# A Nanobody Against a Dodecin Domain-Containing Protein: Loop by Loop

The target is a dodecin domain-containing protein from the PVC group of bacteria.

Target sequence: MSASQEKKNQNHFEHSDIIRIIGHSHKSFDDAVEMAIKQLTSPQPGHDHHPNRKLVAFKIVEMGGALEHDPQQKNCDIIHFSVTMDIEARHVHSS

The binder is a nanobody, numbered sequentially along the chain shown.

Starting binder sequence: DVQLVESGGGLVHPGGSLRLSCAASGRTFSLKDVGWFRQAPGKDREFVAAILWINGVTYYADSVQGRFTISRDNDKNSVYLQMNSLKPEDTAVYYCAASPGNYITRRPDDYDYWGRGTQVTVSS

The predicted pose of the binder on its target:
């Protein structure tokens, strides 16, 4: 994320943060990424439900999955996709 | 409610090692992000390391990467911080913190539960 693109809006941002999250999908890595982002944008019990941060960018840290394989069969199915990712966030002042 | 109790702090020479423990009790099933922060006198609390409860995903501050290892024992509802190659700048009160968010955040304000802290002093 280029800090120079945010200079015009610096009065709205206090500092940047990195959020590490894992996404899961039975469909694909792309869907796992989308599910991870959705977790951050959805309210959670016991947390502040008012977003005071802007999600700016992400990087993939690790990709993985689960396999289902019967050793007596030639087929091996991918049954789960996971992605661990770092999301850059910028906090917004609302005064 | 959730209670967090740290232990394992102390005085150690530079290059030494300590292992911190954080024991969680109460409604611990709601905790998903557990980590360590530290605060030196006159400074803000700073993120050290955190681990996600379910799958063991970790994140470390750059200043401790490669020297500190966070781990978890699900059976004991405990999180550990193994601190190796300690330096004088690691001197601080270390706090265990926890959040129900299923992601690691480095902001103290995003953590709902805090322990009382344990002192770590690295000195000649």
């Amino acid at each position: 994320m280029s800090a120079s693109q945010e200079k015009k809006n610096q009065n709205h941002f206090e500092h940047s943060d990195i959020i590490r999250i894992i996404g899961h999908s039975h469909k694909s890595f792309d869907d796992a990424v989308e599910m991870a982002i959705k977790q951050l944008t959805s309210p959670q019990p016991g947390h502040d439900h008012h977003p005071n941060r802007k999600l700016v960018a992400f990087k993939i840290v690790e990709m993985g999955g689960a396999l289902e394989h019967d050793p007596q069969q030639k087929n091996c199915d991918i049954i789960h996709f996971s992605v661990t990712m770092d999301i850059e966030a910028r906090h917004v002042h609302s005064s | 409610d959730v209670q967090l109790v740290e232990s394992g702090g102390g005085l150690v020479h530079p290059g030494g090692s300590l292992r911190l423990s954080c024991a969680a009790s109460g409604r611990t099933f709601s905790l998903k992000d557990v980590g360590w922060f530290r605060q030196a006198p006159g400074k803000d609390r700073e993120f050290v390391a955190a681990i996600l409860w379910i799958n063991g995903v970790t994140y470390y501050a750059d200043s401790v990467q490669g020297r500190f290892t966070i781990s978890r024992d699900n059976d004991k509802n405990s999180v550990y911080l193994q601190m190796n190659s300690l330096k004088p700048e690691d001197t601080a009160v270390y706090y265990c913190a926890a959040s129900p968010g299923n992601y690691i955040t480095r902001r103290p304000d995003d953590y709902d539960y805090w322990g009382r802290g344990t002192q770590v002093t690295v000195s000649s």

Every structure and every outcome below was computed; none was measured in an assay.

## The third loop (CDR3)

The first variant carried I104->Y and R106->W. Predicted binding of the target by this binder after the two changes deteriorated. Both residues sit in CDR3, but neither the starting design nor the variant had a dependable modelled pose, so no contacts could be compared. Both replacements are bulky and aromatic, and W106 also gives up a positive charge; which of these mattered cannot be told. The starting design remained the best so far.

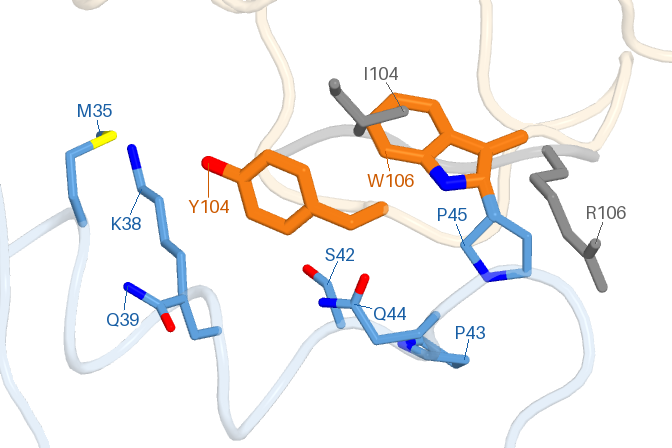
Close-up of I104->Y and R106->W near target residues Q39, S42 and Q44, with old side chains gray, new ones orange, the target's residues blue, and the old binder laid onto the new pose. In every panel, a dashed line is a polar contact in that particular model; some don't hold up in repeat predictions, and the text doesn't count them.

The next variant returned to position 106 alone. When introduced into this binder, R106->E was predicted to have almost no effect on binding to the target. The change swaps a positive side chain for a negative one, which could matter greatly beside a charged partner. With no reliable pose on either side of the comparison, the contacts could not say why it mattered so little here. R106 was kept.

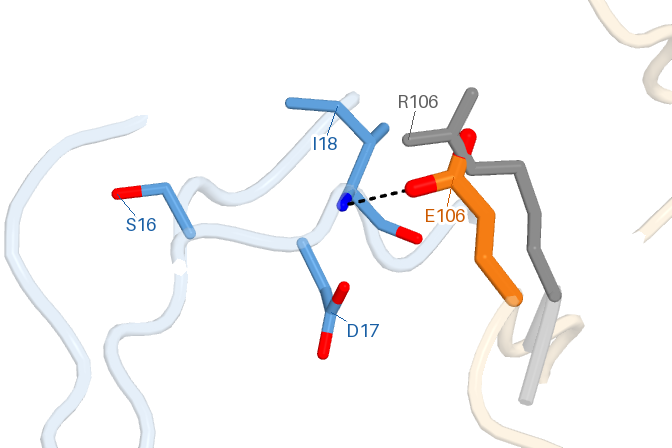
Close-up of R106->E near target residues S16, D17 and I18.

Entry P100->D with R107->G, predicted effect: unfavorable for binding. Again the pose was unsettled before and after. The pair adds a negative charge at one CDR3 position and removes a positive one at another, so the loop became more acidic overall. That shift may have hurt, but the two changes were not separated. The best design so far stayed unchanged.

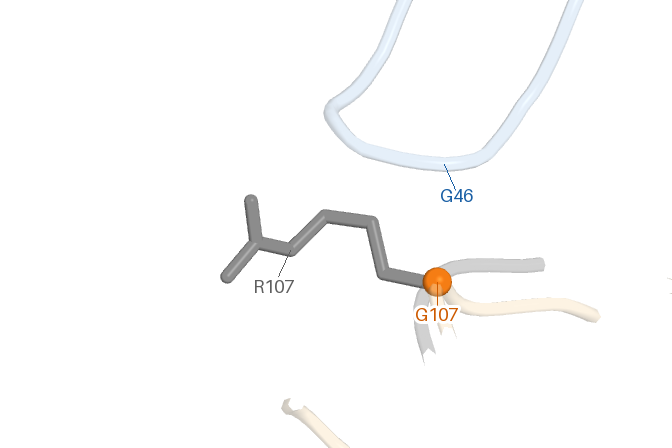
Close-up of R107->G near target residue G46, with the old binder laid onto the new pose.

It was P100->E together with D110->W that was evaluated next, and the resulting binder was predicted to be a looser binder of the target than the best design so far. Here CDR3 gained an acid at 100 and lost one at 110, where a large aromatic ring took its place. No trustworthy contacts existed for either version, so the cause stayed open. Neither change was carried forward.

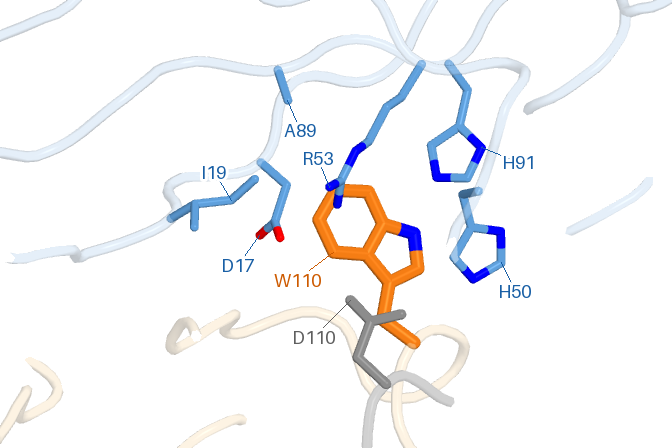
Close-up of D110->W near target residues D17, H50 and R53.

## The second loop (CDR2)

With V57->A installed, the binder was predicted to prove an inferior binder. V57 lies in CDR2, and alanine keeps the nonpolar character while giving up part of the side chain. The likeliest reading is a loss of greasy surface, though without a settled pose that could not be checked. V57 stayed in the best design so far.

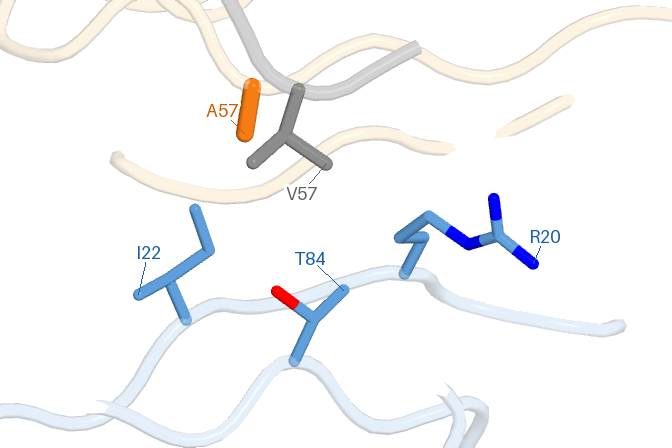
Close-up of V57->A near target residues R20, I22 and T84.

Annotation for N55->T with I104->K: predicted to be affinity-reducing. One change sits in CDR2 and the other in CDR3. Threonine is still small and polar, like asparagine, whereas lysine replaces a nonpolar side chain with a charged one. The second swap is the more drastic chemically, but the predictions did not isolate it and offered no reliable contacts. The starting design was still the best so far.

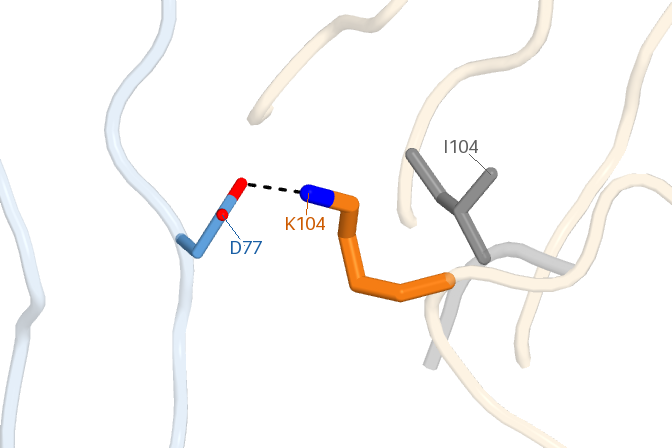
Close-up of I104->K near target residue D77, with the old binder laid onto the new pose.

The following variant changed position 55 alone. Predicted binding of the target by this binder after N55->E improved greatly. The asparagine had no dependable contacts; the glutamate was modelled against the target's I22 and H24, with a hydrogen bond to H24. An acidic side chain probably suits a histidine, which can accept a proton and become positive. This variant became the best design so far, and E55 was carried forward.

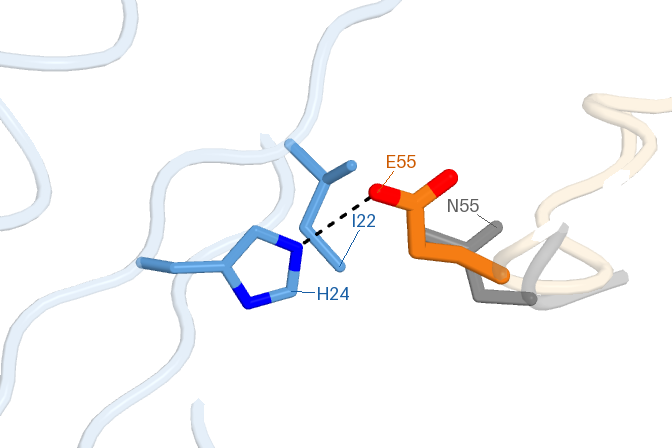
Close-up of N55->E near target residues I22 and H24.

## The middle and start of the third loop

When introduced into this binder, Y103->T was predicted to impair binding to the target severely. In the best design so far, the CDR3 tyrosine Y103 covered the target's I19, I21 and L40. The variant had no dependable pose. Threonine is much smaller, and probably could not cover that nonpolar patch. Y103 stayed.

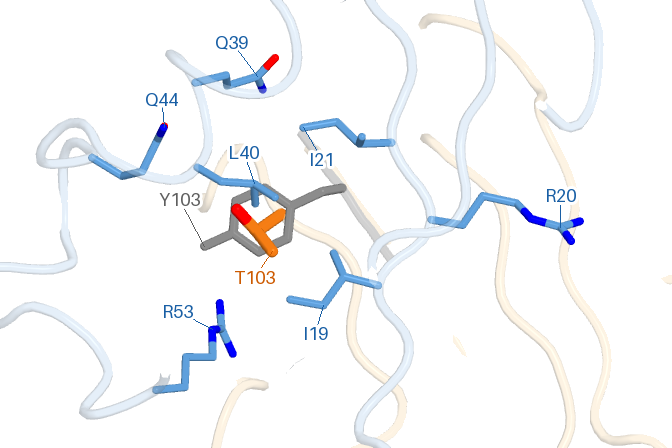
Close-up of Y103->T near target residues I19, I21 and L40, with the variant laid onto the earlier design's pose.

Entry P100->L with R106->E, predicted effect: strongly unfavorable for binding. Before the changes, P100 rested against the target's H47 and R106 against I18; afterwards no reliable contact remained for either. R106->E alone had made little difference in the starting design, but that design lacked E55 and a settled pose, so the earlier result does not clear it here. The blame stays shared, and both original residues were retained.

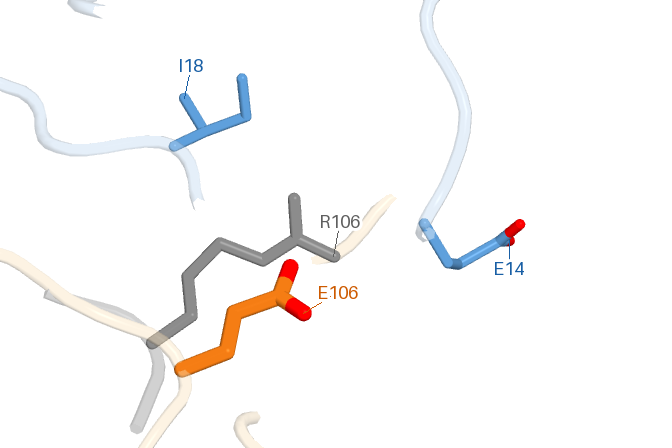
Close-up of R106->E near target residues E14 and I18, with the variant laid onto the earlier design's pose.

## The second loop, around position 55

It was L52->V that was evaluated next, and the resulting binder was predicted to be a far looser binder of the target than the best design so far. L52, in CDR2, only grazed the target's I22, and the variant lost its dependable pose. Both side chains are nonpolar and valine is just slightly smaller. So light a contact does not explain so large a drop. L52 was kept.

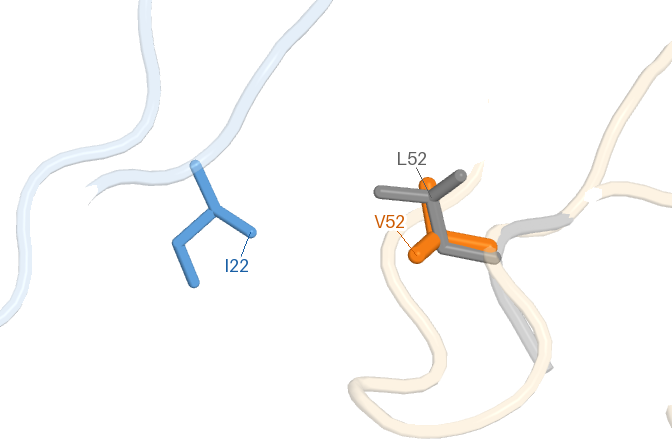
Close-up of L52->V near target residue I22, with the variant laid onto the earlier design's pose.

With W53->L and E55->N installed, the binder was predicted to prove a far inferior binder. W53 had no steady target contact, and neither did L53. At 55, the glutamate's hydrogen bond to H24 disappeared, leaving asparagine with only a light touch on I22. Elsewhere, T105 gained a hydrogen bond to the target's D17 but gave up its contact with I19. E55->N simply undoes the earlier improvement, so that change alone could account for the drop; W53->L remained unresolved. The best design so far kept both W53 and E55.

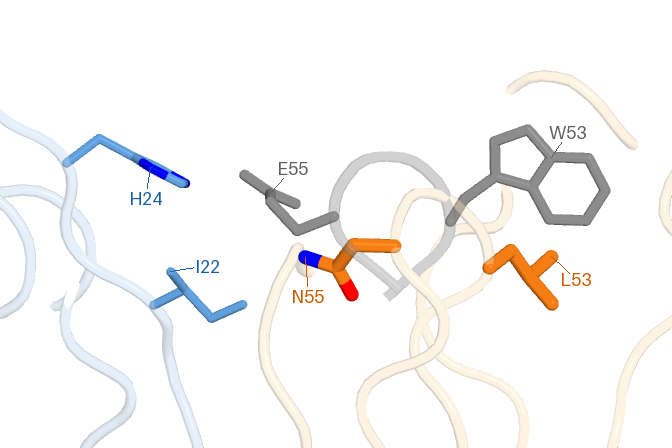
Close-up of W53->L and E55->N near target residues I22 and H24.

Annotation for E55->N with N102->T: predicted to be strongly affinity-reducing. E55 lost its contacts with I22 and H24. In CDR3, N102 had hydrogen-bonded to the target's Q39 through its backbone, and that contact vanished along with the reliable pose. Since threonine also has a backbone able to hydrogen-bond, the loss need not come from its side chain. Once more, returning to asparagine at 55 was probably damaging enough by itself. Neither change was adopted.

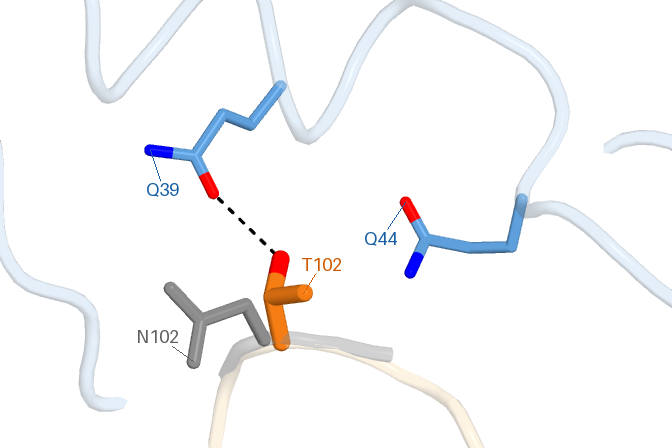
Close-up of N102->T near target residues Q39 and Q44.

## The first loop (CDR1) and its partners

Predicted binding of the target by this binder after L31->I remained comparable. L31 is in CDR1 and, like its replacement, had no steady target contact. The two side chains are also the same size and equally nonpolar, so a small effect is unsurprising. E55 no longer rested against H24 in this model, with no clear cost overall. L31 was left in place.

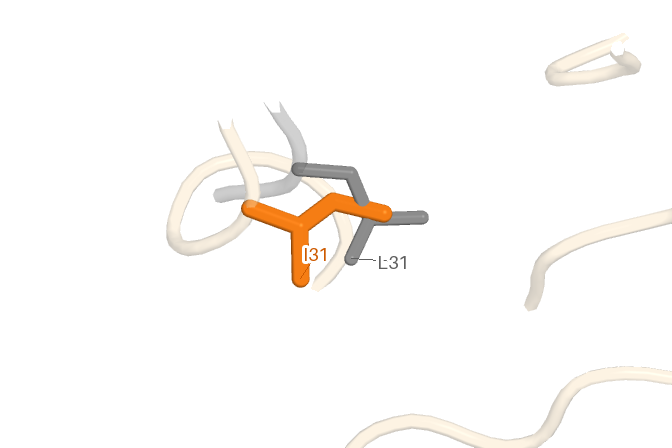
Close-up of L31->I, with no target residue close enough to be drawn.

When introduced into this binder, E55->M with I104->M was predicted to impair binding to the target severely. Methionine at 55 is of similar length to glutamate but has no charge, so it probably could not replace the hydrogen bond to H24. I104 had formed a backbone-to-backbone hydrogen bond with the target's R20, and this too was gone once the pose became unreliable. The two changes were not tested apart, and the best design so far stood.

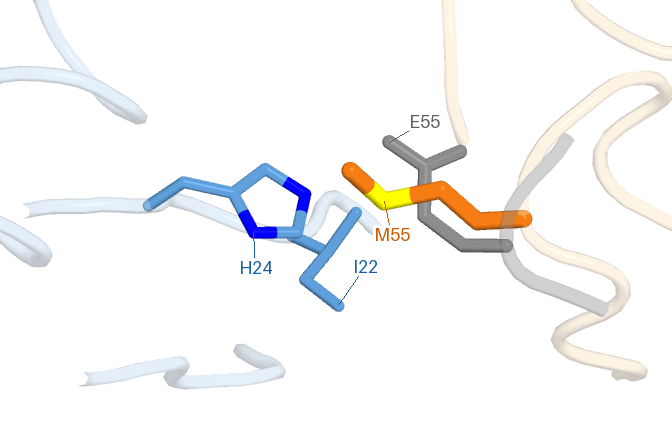
Close-up of E55->M near target residues I22 and H24, with the variant laid onto the earlier design's pose.

Entry D33->A with G101->L, predicted effect: favorable for binding. In CDR1, neither D33 nor A33 had a steady target contact. In CDR3, G101 had none either, but L101 lay against the target's Q44 and H47. Leucine supplies a nonpolar side chain where glycine has none, which plausibly helped; what A33 contributed is unknown. Both changes were carried forward in the new best design so far.

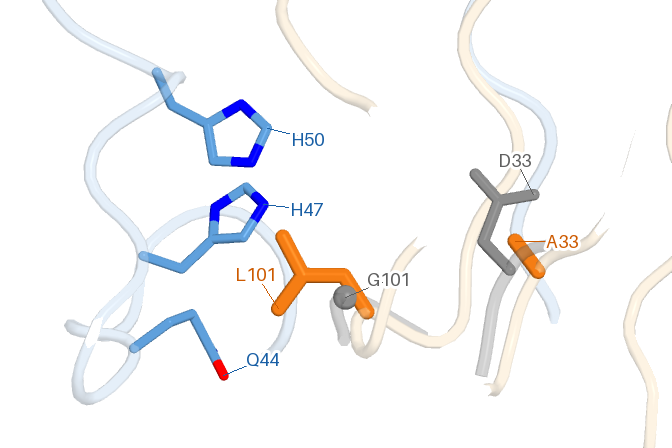
Close-up of D33->A and G101->L near target residues Q44, H47 and H50.

## The flanks of the third loop

It was T105->L that was evaluated next, and the resulting binder was predicted to be about as tight a binder of the target as the best design so far. Threonine and leucine both rested against the target's I19. Leucine is the larger and greasier of the two, yet the extra bulk apparently added little here. T105 stayed.

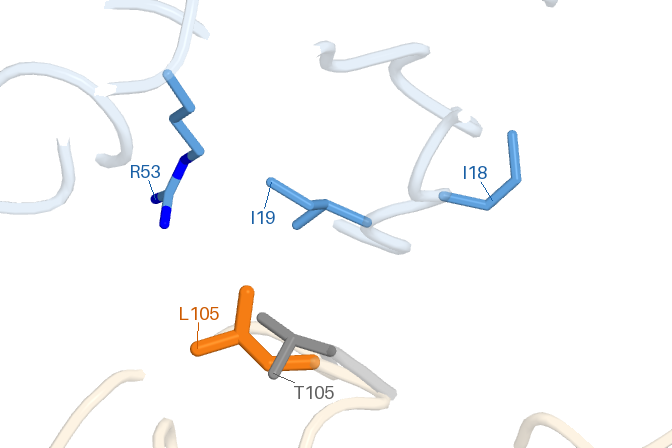
Close-up of T105->L near target residues I18, I19 and R53.

With S99->Q installed, the binder was predicted to prove roughly an equivalent binder. S99, early in CDR3, had no steady target contact, and the longer Q99 merely brushed the target's H47. A touch that light probably adds little. S99 was kept.

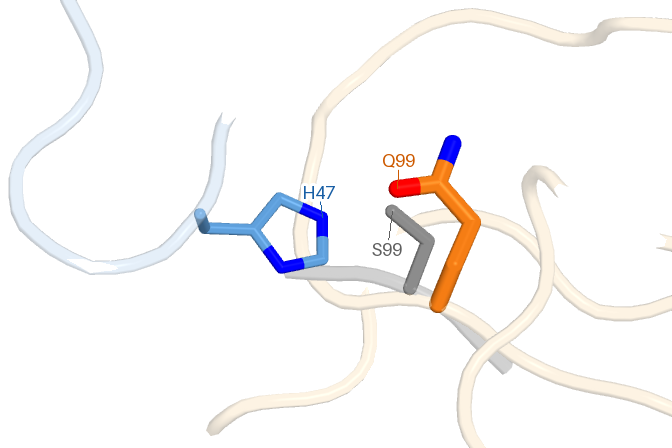
Close-up of S99->Q near target residue H47.

## The second and third loops side by side

Annotation for Y59->K: predicted to be strongly affinity-reducing. Y59, in CDR2, had lain against the target's I18 and R20, and the variant had no dependable pose. Lysine removes the aromatic ring and brings a positive charge toward a region that already holds R20, a likely source of repulsion. Y59 remained in the best design so far.

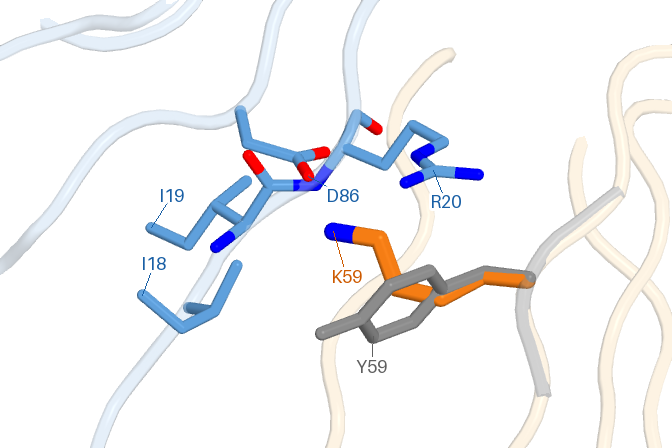
Close-up of Y59->K near target residues I18, R20 and D86, with the variant laid onto the earlier design's pose.

Predicted binding of the target by this binder after W53->L with Y103->R improved. Position 53 had no steady target contact before or after. At 103, arginine kept the tyrosine's contacts with I19, I21 and L40, and its side chain added a hydrogen bond to the backbone of the target's Q39. Arginine is long enough to combine nonpolar contact with polar bonding, which threonine evidently did not manage. R107 lost a contact with H91, and the share owed to L53 is unknown. Both changes were carried forward.

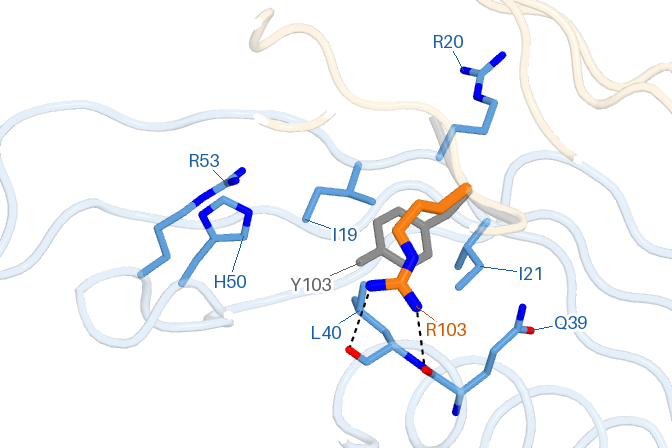
Close-up of Y103->R near target residues I19, I21, Q39 and L40.

## The finished interface

This last variant was the best overall, predicted to bind far better than the starting design. It carries D33->A, W53->L, N55->E, G101->L and Y103->R, and its modelled interface is moderately confident.

Final binder sequence: DVQLVESGGGLVHPGGSLRLSCAASGRTFSLKAVGWFRQAPGKDREFVAAILLIEGVTYYADSVQGRFTISRDNDKNSVYLQMNSLKPEDTAVYYCAASPLNRITRRPDDYDYWGRGTQVTVSS

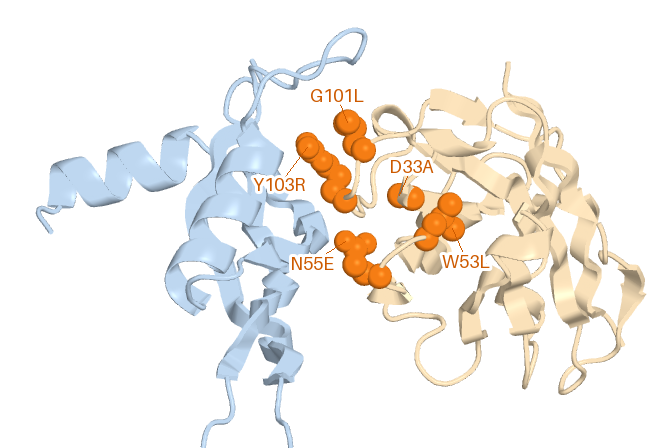
The whole final complex, with the target pale blue, the binder pale orange, and the side chains that differ from the start shown as orange spheres.

## What this target wants from a binder

The predictions favor an acid at 55, facing the target's H24. This is the best-supported lesson: gaining glutamate alone helped greatly, and every variant that removed it fell far behind, though always with a second change present.

Around it, CDR2 should offer nonpolar and aromatic surface. V57 meets R20 and I22, and trimming it to alanine was unfavorable. Y59 covers I18 and R20, and lysine there is to be avoided. L52 is also best left alone, even though its contacts do not show why.

In CDR3, position 103 needs reach. Tyrosine served, threonine did not, and arginine looked better still, with W53->L alongside. Leucine at 101 probably helps by meeting Q44 and H47, although it arrived with D33->A. P100 touches H47, and aspartate, glutamate and leucine there all accompanied losses, never alone. I104 pairs with R20 through its backbone; tyrosine, lysine and methionine fared poorly there, again always in company.

Charge should be matched to the target. In the final model R106 forms a salt bridge with D17, and D110 forms one with R53 and a hydrogen bond with H50. The case for R106 is still uncertain, since glutamate there was neutral in the starting design. R107 lies near D17 but also uncomfortably close to R53, a possible weak spot.

Positions 31, 99 and 105 tolerated the single changes tried, so the predictions favor spending effort elsewhere: on an acid for H24, greasy cover for the isoleucines and L40, and no added positive charge beside R20.